The target is a Type II toxin-antitoxin system RelE/ParE family toxin from Chroococcales.

Target sequence: MTYKVRLTAKANKVYSEADPILKKKIAKCLKLLQETPKNYPQIKALKGEFAGKYRFRVGDYRVIYTVDDSQSQVIVLLIEHRNQAYRQ

Starting antibody, heavy and light variable domains: VH: EVQLEESGPELVRPGTSVKISCKASGYTFAIYAIGWVKQRPGHGFEWIGDIDPAIDSVTNNEKFRGKAILTADTSSSTAYMQLSSLTSEDSAVYFCAREDGSIDALDYWGQGTSVTVSS VL: DIVLTQAAFSNPVTLGASASISCRSSKSLLESDGDNYLYWYLQKPGQSPQLLIYQASNRFSGAPDRFSGSGSGTDFTLRISRVEAEDVGVYYCAQEYSYPVTFGGGTKLEIK

Structure prediction before any mutation:
Amino acid sequence: MTYKVRLTAKANKVYSEADPILKKKIAKCLKLLQETPKNYPQIKALKGEFAGKYRFRVGDYRVIYTVDDSQSQVIVLLIEHRNQAYRQ
Amino acid sequence: EVQLEESGPELVRPGTSVKISCKASGYTFAIYAIGWVKQRPGHGFEWIGDIDPAIDSVTNNEKFRGKAILTADTSSSTAYMQLSSLTSEDSAVYFCAREDGSIDALDYWGQGTSVTVSS
Amino acid sequence: DIVLTQAAFSNPVTLGASASISCRSSKSLLESDGDNYLYWYLQKPGQSPQLLIYQASNRFSGAPDRFSGSGSGTDFTLRISRVEAEDVGVYYCAQEYSYPVTFGGGTKLEIK
Repeated sequence: MTYKVRLTAKANKVYSEADPILKKKIAKCLKLLQETPKNYPQIKALKGEFAGKYRFRVGDYRVIYTVDDSQSQVIVLLIEHRNQAYRQ
Repeated sequence: EVQLEESGPELVRPGTSVKISCKASGYTFAIYAIGWVKQRPGHGFEWIGDIDPAIDSVTNNEKFRGKAILTADTSSSTAYMQLSSLTSEDSAVYFCAREDGSIDALDYWGQGTSVTVSS
Repeated sequence: DIVLTQAAFSNPVTLGASASISCRSSKSLLESDGDNYLYWYLQKPGQSPQLLIYQASNRFSGAPDRFSGSGSGTDFTLRISRVEAEDVGVYYCAQEYSYPVTFGGGTKLEIK
């Protein structure tokens, strides 16, 4: 099963402005999310304020997203550095 | 069973380089990250960095930037760490460990590689 | 960098009794995702570390059920019920809340 991956405007801004090395890493993450958005070693199901969301580990960055199985869709909400991710 | 087998002990001279290998078995190598940790007697553990073959990503502790170069060969299921410009401060036991990103932990560790730098 | 503080030695315990090992963090390790990014490792003499507890309180596969973790924020405890001779070693806490990953200095379990 293949999921359609979409980015929010906020996440897309980070992705589009990323340097070439980081952009390539994120692109590989997005490709993996098309195939297996829930069950992969870099994926964690989040709790607390982020309940119902997932995180994919991209080096020292985190890609935070939701999965809609009924529409086969992944929505990437945030792309942030680990030391700043999840901060309120 | 998950196993990480590191290369044997190294006795080397200052100013040279050494390359430590970490051969993985018992799981799909390409989809997990490998972390590297330094242990010196009386100094505890220091995290060096990790390598994630699935996304071609290396993360370094800034203290080791330029000192340690992390690579991986998925065809041989082997991770490597090269230490350059060796000094006595680099004499330590170096561990590789598998990173499980679902729990953000170093879950399985190699047996360690002793590096001794002496003139 | 986040500093994790441990006493170098535990209070001595007899075999079969309970032991507690503390770890104090210089910053809160509780993330808004609901987890404390605190980990416990055991290094037995002459061996590599083994993961016991992940995210403060979850027992890793293969860790004996007499090991339990508790605490949140800055103060964490590893509890060992019914201490056995094989539990001898140095217990390290580690954090992955913020890079770089850091480790405590280790606490040696003493049996009297």

Nothing here was tested for binding: the structures and the effects of every edit alike are computed by a predictive model. Residues are numbered sequentially along each chain; those not labelled heavy or light belong to the target. Each variant is built on the best design so far, the parent.

The first variant carries two neighboring edits in the third light-chain loop: light Ser98 to Asp and light Tyr99 to Asp. In the parent, Ser98 makes only slight contact with Asn83. Tyr99 hydrogen-bonds to Arg57 and Arg62, packs against Asp60 and Arg82, and bonds to Asn83 through its backbone. The variant scores below the parent, which stays. Asp98 forms a salt bridge with Arg87 and Asp99 one with Arg82, but Asp99 also sits near the like-charged Asp60. Probably the new charges don't make up for the lost aromatic ring and its several contacts.

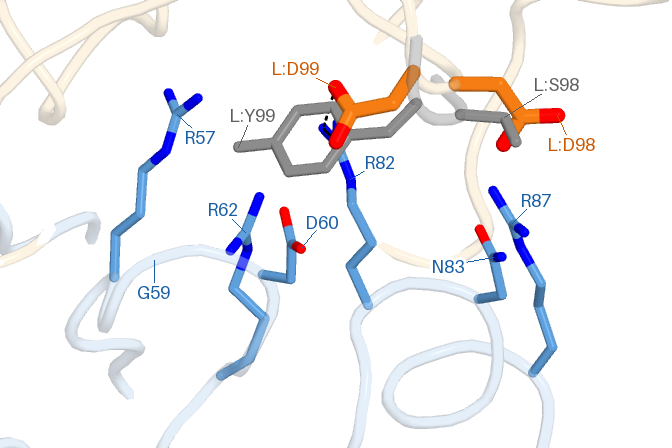
Light Tyr99 to Asp and light Ser98 to Asp, with the old side chains in gray, the new ones in orange and target residues including Arg57, Asp60, Arg82 and Arg87 in blue. Dashes in these pictures mark polar contacts in a single prediction; the text goes by what most predictions agree on, which may be fewer bonds.

Next comes a single edit in the first light-chain loop, light Asp35 to Asn. Asp35 forms salt bridges with Lys44 and Lys47. The edit is computed to be strongly unfavorable, and the parent is kept. The model doesn't settle on a reliable placement for Asn35, so its contacts can't be read. The likely reason is charge: Asn is close to Asp in size but can't offer two lysines a negative partner.

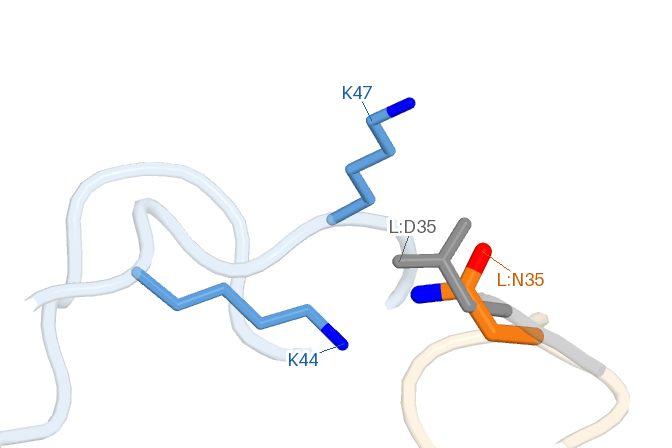
Light Asp35 to Asn, beside Lys44 and Lys47.

In the third heavy-chain loop, heavy Asp100 to Val is tried alone. Asp100 sits at the edge of the interface, just grazing Pro41. This variant scores above the parent and replaces it, so Val100 is carried forward. Val100 still makes only light contact, now with Pro41 and Gln42, while the backbone of neighboring heavy Gly101 gains a hydrogen bond to Gln42. A nonpolar side chain may simply suit the surroundings of a proline better than a charged one.

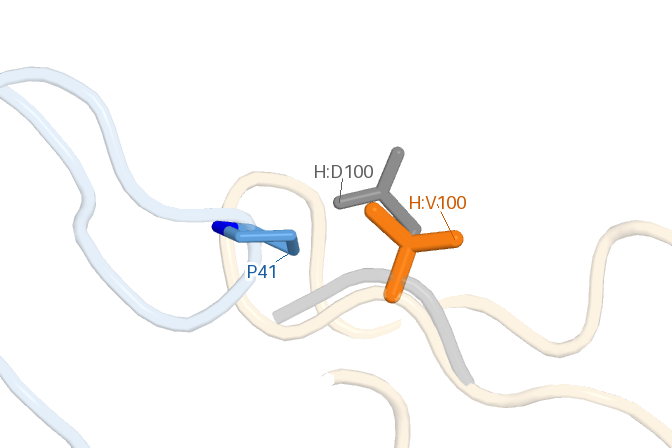
Heavy Asp100 to Val, next to Pro41.

Two tyrosines now enter the heavy chain: heavy Asp56 to Tyr and heavy Gly101 to Tyr. Asp56, in the second loop, forms a salt bridge with Lys28. Gly101 works through its backbone, bonding to Pro41, Gln42 and Arg55. Together the edits are computed to be unfavorable, and the parent stands. Tyr56 packs on Lys28 without the salt bridge; Tyr101 packs on Gln42 and Arg57 but keeps only the backbone bond to Arg55. The lost charge pair and backbone bonds may both matter, though the pair of edits can't say which weighs more.

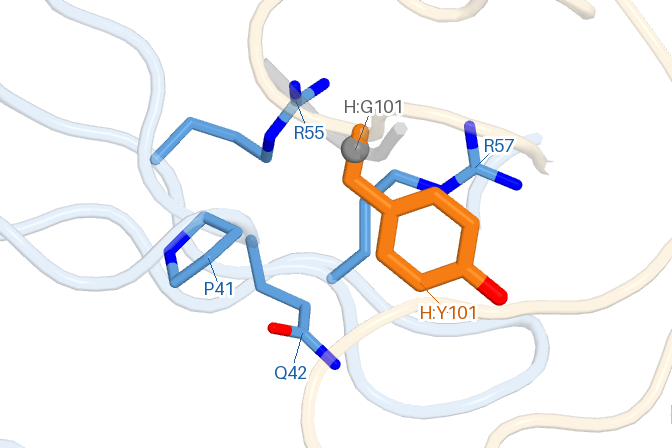
Heavy Gly101 to Tyr, with Pro41, Gln42, Arg55 and Arg57.

The following variant enlarges one residue on each chain: heavy Ile31 to Trp and light Ser32 to Tyr. Ile31 packs on Tyr40 and Pro41, and Ser32 rests against Phe50. The variant scores below the parent and is set aside. Both new side chains touch the same target residues as before, and heavy Ile55 and Asp56 even gain packing, on Phe56 and Lys28. Light Tyr99 loses its backbone bond to Asn83. Added bulk may disturb the fit, but the contacts don't settle it.

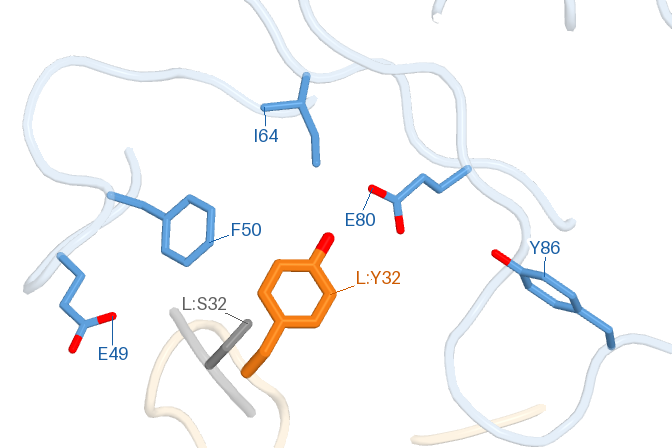
Light Ser32 to Tyr, near Glu49, Phe50 and Tyr86.

Heavy position 31 is edited again, with heavy Ile31 to Tyr joined by heavy Ser102 to Leu. Ile31 still packs on Tyr40 and Pro41; Ser102 shares a backbone-to-backbone hydrogen bond with Pro41. The result falls far below the parent, which remains in place. Neither new residue is placed reliably, so the model offers no contacts to explain the drop, and the two edits can't be separated.

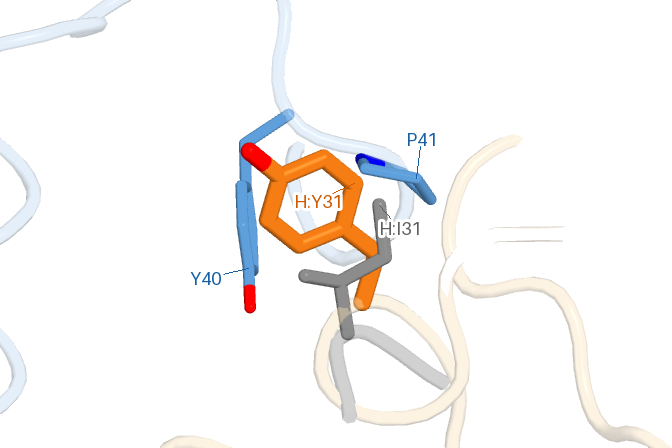
Heavy Ile31 to Tyr, facing Tyr40 and Pro41.

Heavy Ser57 to Asp is a single edit in the second heavy-chain loop. Ser57 packs on Lys25, hydrogen-bonds to it, and reaches the backbone of Gly59 with its side chain. The variant scores far below the parent and is not kept. Yet Asp57 retains the packing and the Gly59 bond and adds a salt bridge with Lys25, while heavy Ile55 gains packing on Phe56. The one listed loss is the backbone bond between heavy Gly101 and Pro41. The local contacts don't explain so large a drop: a new salt bridge is no guarantee of a better prediction.

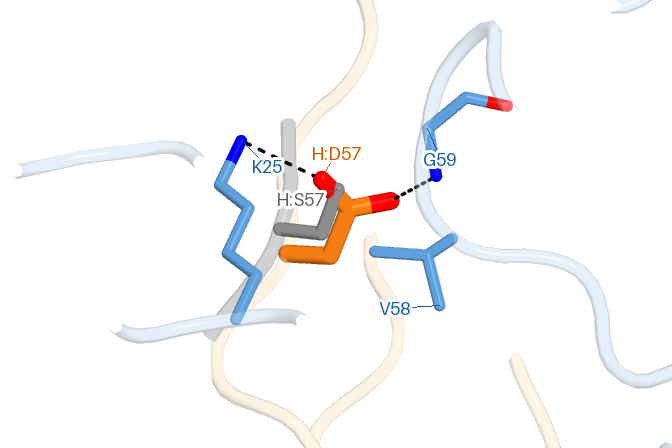
Heavy Ser57 to Asp, with Lys25, Val58 and Gly59.

Now heavy Ile55 to Asn is paired with light Asp33 to Ser. Ile55 packs on Lys28 and Val58; Asp33 forms a salt bridge with Lys44 and packs on Leu46. The pair is computed to be strongly unfavorable, leaving the parent unchanged. Neither new side chain has a trustworthy position. One edit gives up a greasy side chain and the other a negative charge, and either loss could contribute.

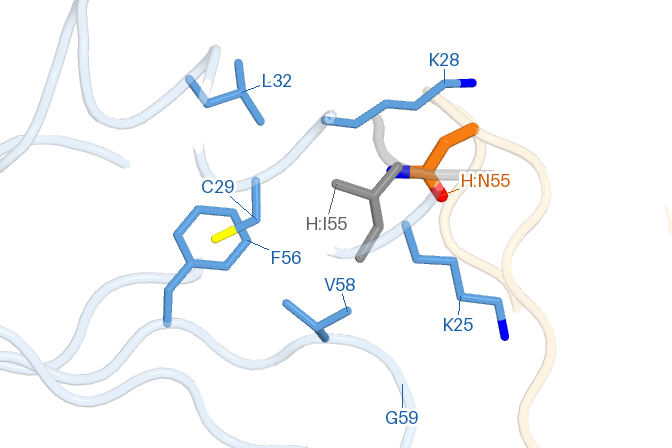
Heavy Ile55 to Asn, with the variant laid onto the earlier design's pose, near Lys28, Cys29, Phe56 and Val58.

Another cross-chain pair follows: heavy Tyr32 to His and light Ser32 to Asp. Tyr32 packs on Pro41, and Ser32 packs on Phe50. This variant lands far below the parent and goes no further. His32 still packs on Pro41, and heavy Asp52 gains a hydrogen bond to Gln42. Light Asp32, however, comes close to Glu49, and repulsion between those like charges is a plausible part of the penalty.

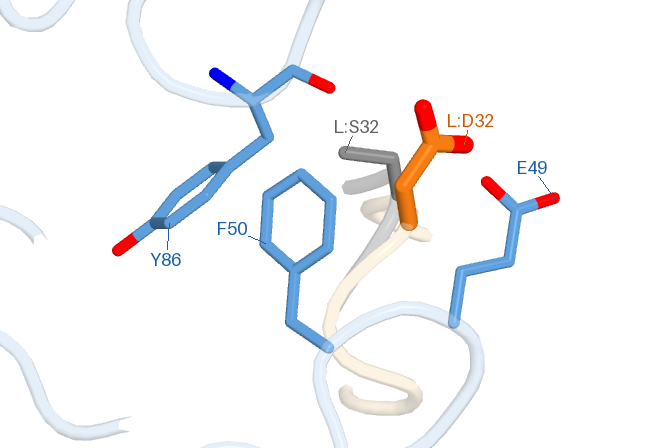
Light Ser32 to Asp, near Glu49, Phe50 and Tyr86.

Heavy Asp104 to Asn tests charge in the third heavy-chain loop. Asp104 forms salt bridges with Arg55 and Arg57. The edit is computed to be unfavorable, so Asp104 stays. Asn104 keeps a hydrogen bond to Arg55 but no listed contact with Arg57, and a new salt bridge from light Glu31 to Arg62 doesn't make up the difference. A neutral side chain is probably a weaker partner for two arginines.

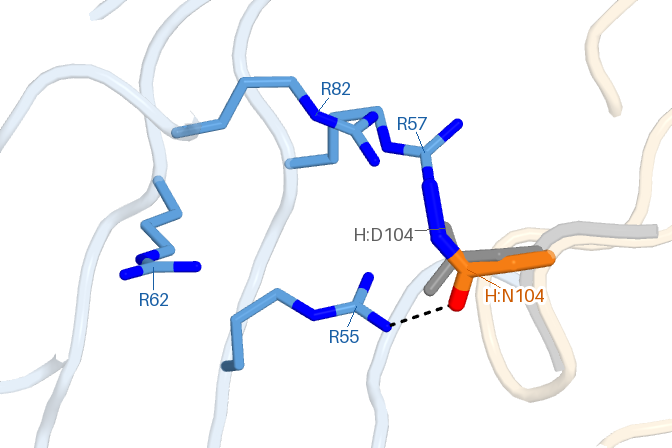
Heavy Asp104 to Asn, among Arg55, Arg57, Arg62 and Arg82.

Light Glu31 to Asp keeps the charge but shortens the side chain. Glu31 packs on Tyr86 in the parent. The variant scores about level with the parent, which is retained. Asp31 trades the Tyr86 packing for a salt bridge with Arg62; perhaps the gain and the loss roughly cancel.

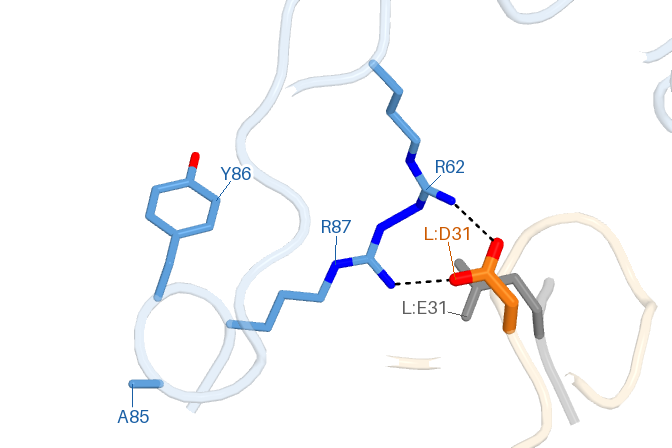
Light Glu31 to Asp, with Arg62, Tyr86 and Arg87.

Two light-chain loops change together in the next variant: light Gln55 to Tyr and light Glu96 to Asn. Gln55 makes slight contact with Lys44. Glu96 forms a salt bridge with Arg82 and also bonds to it through its backbone. The pair scores above the parent, and both edits are carried forward. Tyr55 packs on Lys44 and hydrogen-bonds to it, while Asn96 keeps the backbone bond and replaces the salt bridge with a side-chain hydrogen bond. The fuller contact with Lys44 is the likelier source of the gain, but the edits aren't tested apart.

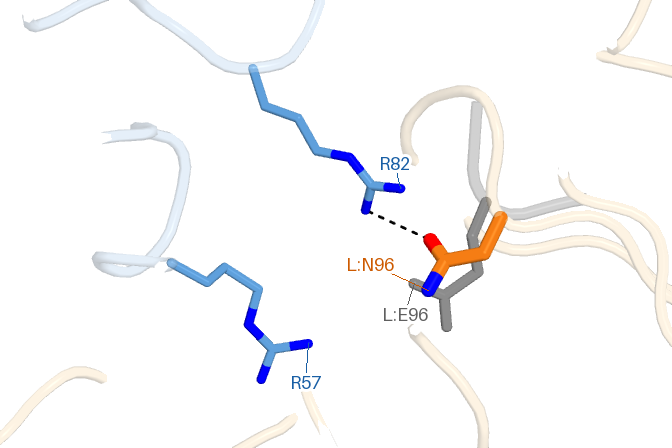
Light Glu96 to Asn, with Arg57 and Arg82.

On the heavy chain, heavy Ile31 to Arg is combined with heavy Asp50 to Asn. Ile31 packs on Tyr40 and Pro41, and Asp50 forms a salt bridge with Arg57. The combination is computed to be favorable and becomes the new parent with both edits. Arg31 packs on the same two residues, whereas Asn50 has no steady contact with the target. Heavy Ile55 gains packing on Cys29, and light Tyr97 gains a backbone bond to Arg82. Arginine's long side chain can evidently still pack here, but the contacts don't show why the score rises despite a lost salt bridge.

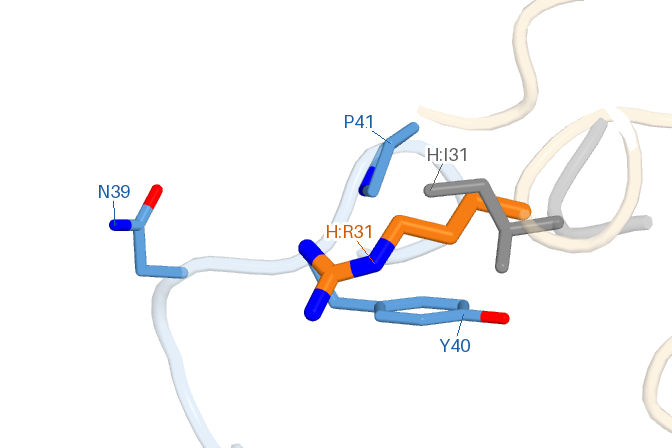
Heavy Ile31 to Arg, with Asn39, Tyr40 and Pro41.

Heavy Ser57 to Asp returns in this new parent, alongside heavy Ala33 to Ser. Ala33 lightly touches Gln42; Ser57 packs on and hydrogen-bonds to Lys25. The variant scores far below the parent, which holds. Ser33 gains a hydrogen bond to Gln42, and Asp57 again forms its salt bridge with Lys25. Meanwhile, heavy Ile55 loses packing on Cys29, heavy Asp56 loses packing on Lys28, and light Glu31 loses its salt bridge with Arg62. These scattered losses may outweigh the local gains.

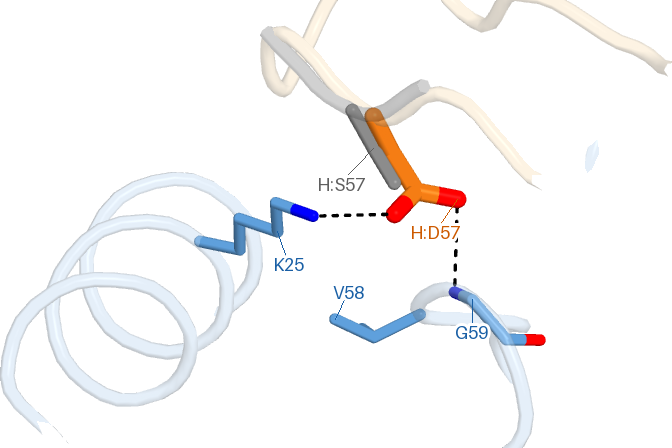
Heavy Ser57 to Asp in the newer parent, with Lys25, Val58 and Gly59.

The next pair is heavy Tyr32 to Arg and light Tyr97 to Ile. Tyr32 packs on Pro41, and Tyr97 bonds to Arg82 through its backbone. Together they are computed to be strongly unfavorable, and neither is adopted. Arg32 still packs on Pro41, but Ile97 loses the backbone bond and only skims Arg62, Arg82 and Asn83. Light Ser32 also loses its bond to the backbone of Tyr86. The lost hydrogen bonds may contribute, without showing which edit costs more.

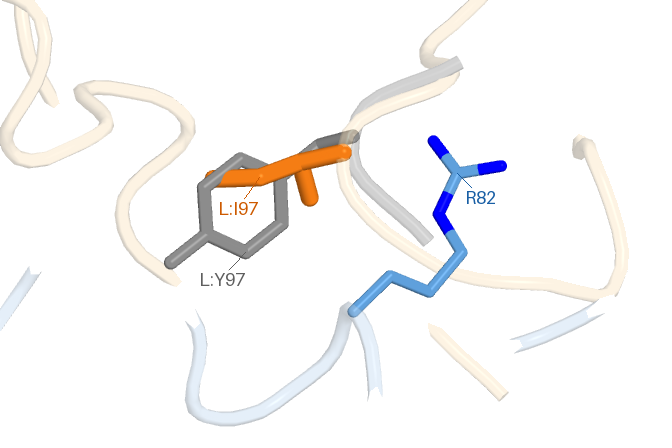
Light Tyr97 to Ile, beside Arg82.

Light Asp33 to Ser now appears with light Asn96 to Glu, which restores the starting residue at position 96. Asp33 forms a salt bridge with Lys44 and packs on Leu46 and Tyr86; Asn96 bonds to Arg82 through both side chain and backbone. The variant scores far below the parent, so both residues stay as they were. Glu96 forms salt bridges with Arg57 and Arg82, but Ser33 makes only weak contacts around Lys44 and Phe50. Losing the negative charge beside Lys44 is a reasonable suspect.

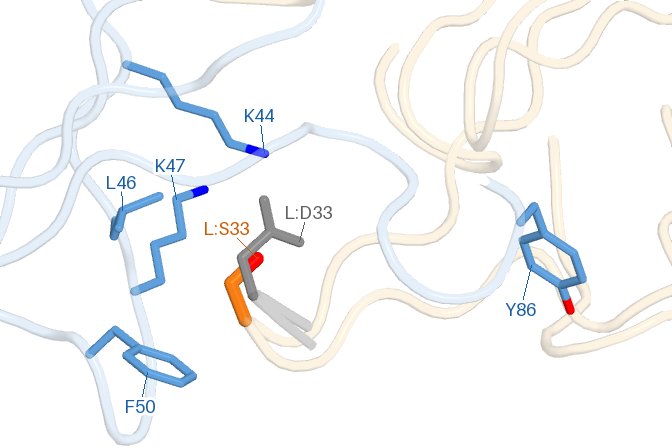
Light Asp33 to Ser, with Lys44, Leu46, Lys47 and Tyr86.

The overall best is therefore the parent that combines heavy Ile31 to Arg, Asp50 to Asn and Asp100 to Val with light Gln55 to Tyr and Glu96 to Asn. It scores far above the starting antibody.

Final antibody, heavy and light variable domains: VH: EVQLEESGPELVRPGTSVKISCKASGYTFARYAIGWVKQRPGHGFEWIGNIDPAIDSVTNNEKFRGKAILTADTSSSTAYMQLSSLTSEDSAVYFCAREVGSIDALDYWGQGTSVTVSS VL: DIVLTQAAFSNPVTLGASASISCRSSKSLLESDGDNYLYWYLQKPGQSPQLLIYYASNRFSGAPDRFSGSGSGTDFTLRISRVEAEDVGVYYCAQNYSYPVTFGGGTKLEIK

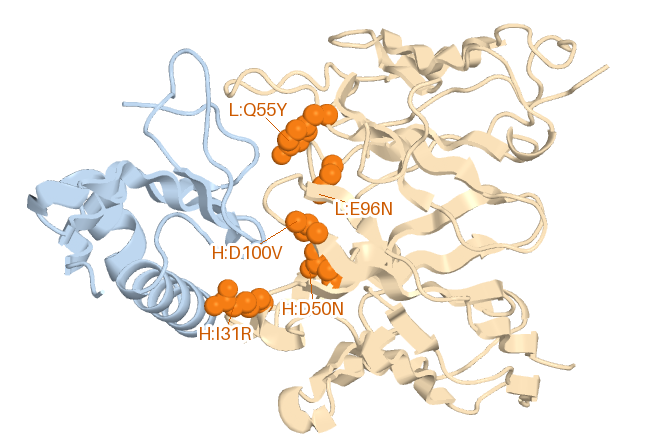
The whole final complex, with the target in pale blue, the antibody in pale orange and the side chains that differ from the start as orange spheres.

What, then, do the predictions favor against this target? First, negative charge where lysines and arginines gather. Light Asp35 serves Lys44 and Lys47, and heavy Asp104 serves Arg55 and Arg57; neutralizing either one alone scores lower. Light Asp33, beside Lys44, also looks worth keeping, though both of its replacements came with another edit. At light 31, Glu and Asp do about equally well.

Second, acids need the right place. Heavy Ser57 is favored over Asp despite the salt bridge Asp makes with Lys25. Light Ser32 is best left small and uncharged, since Tyr and Asp there both belong to lower-scoring pairs, and Glu49 lies nearby. Light 99 favors a tyrosine that can bridge several residues, again judged from a paired edit.

Third, packing and backbone contacts around Tyr40, Pro41 and Gln42. Keep heavy Tyr32, and keep heavy Gly101 and Ser102 for their backbone bonds. Valine is favored at heavy 100. Arginine at heavy 31 belongs to a favorable pair, while Trp and Tyr there belong to unfavorable ones. Heavy Ile55 offers a nonpolar surface to Lys28, Cys29, Phe56 and Val58, and light Tyr55 covers Lys44.

Above all, avoid counting contacts one by one: here a new salt bridge can accompany a much lower score, and a lost one a higher score.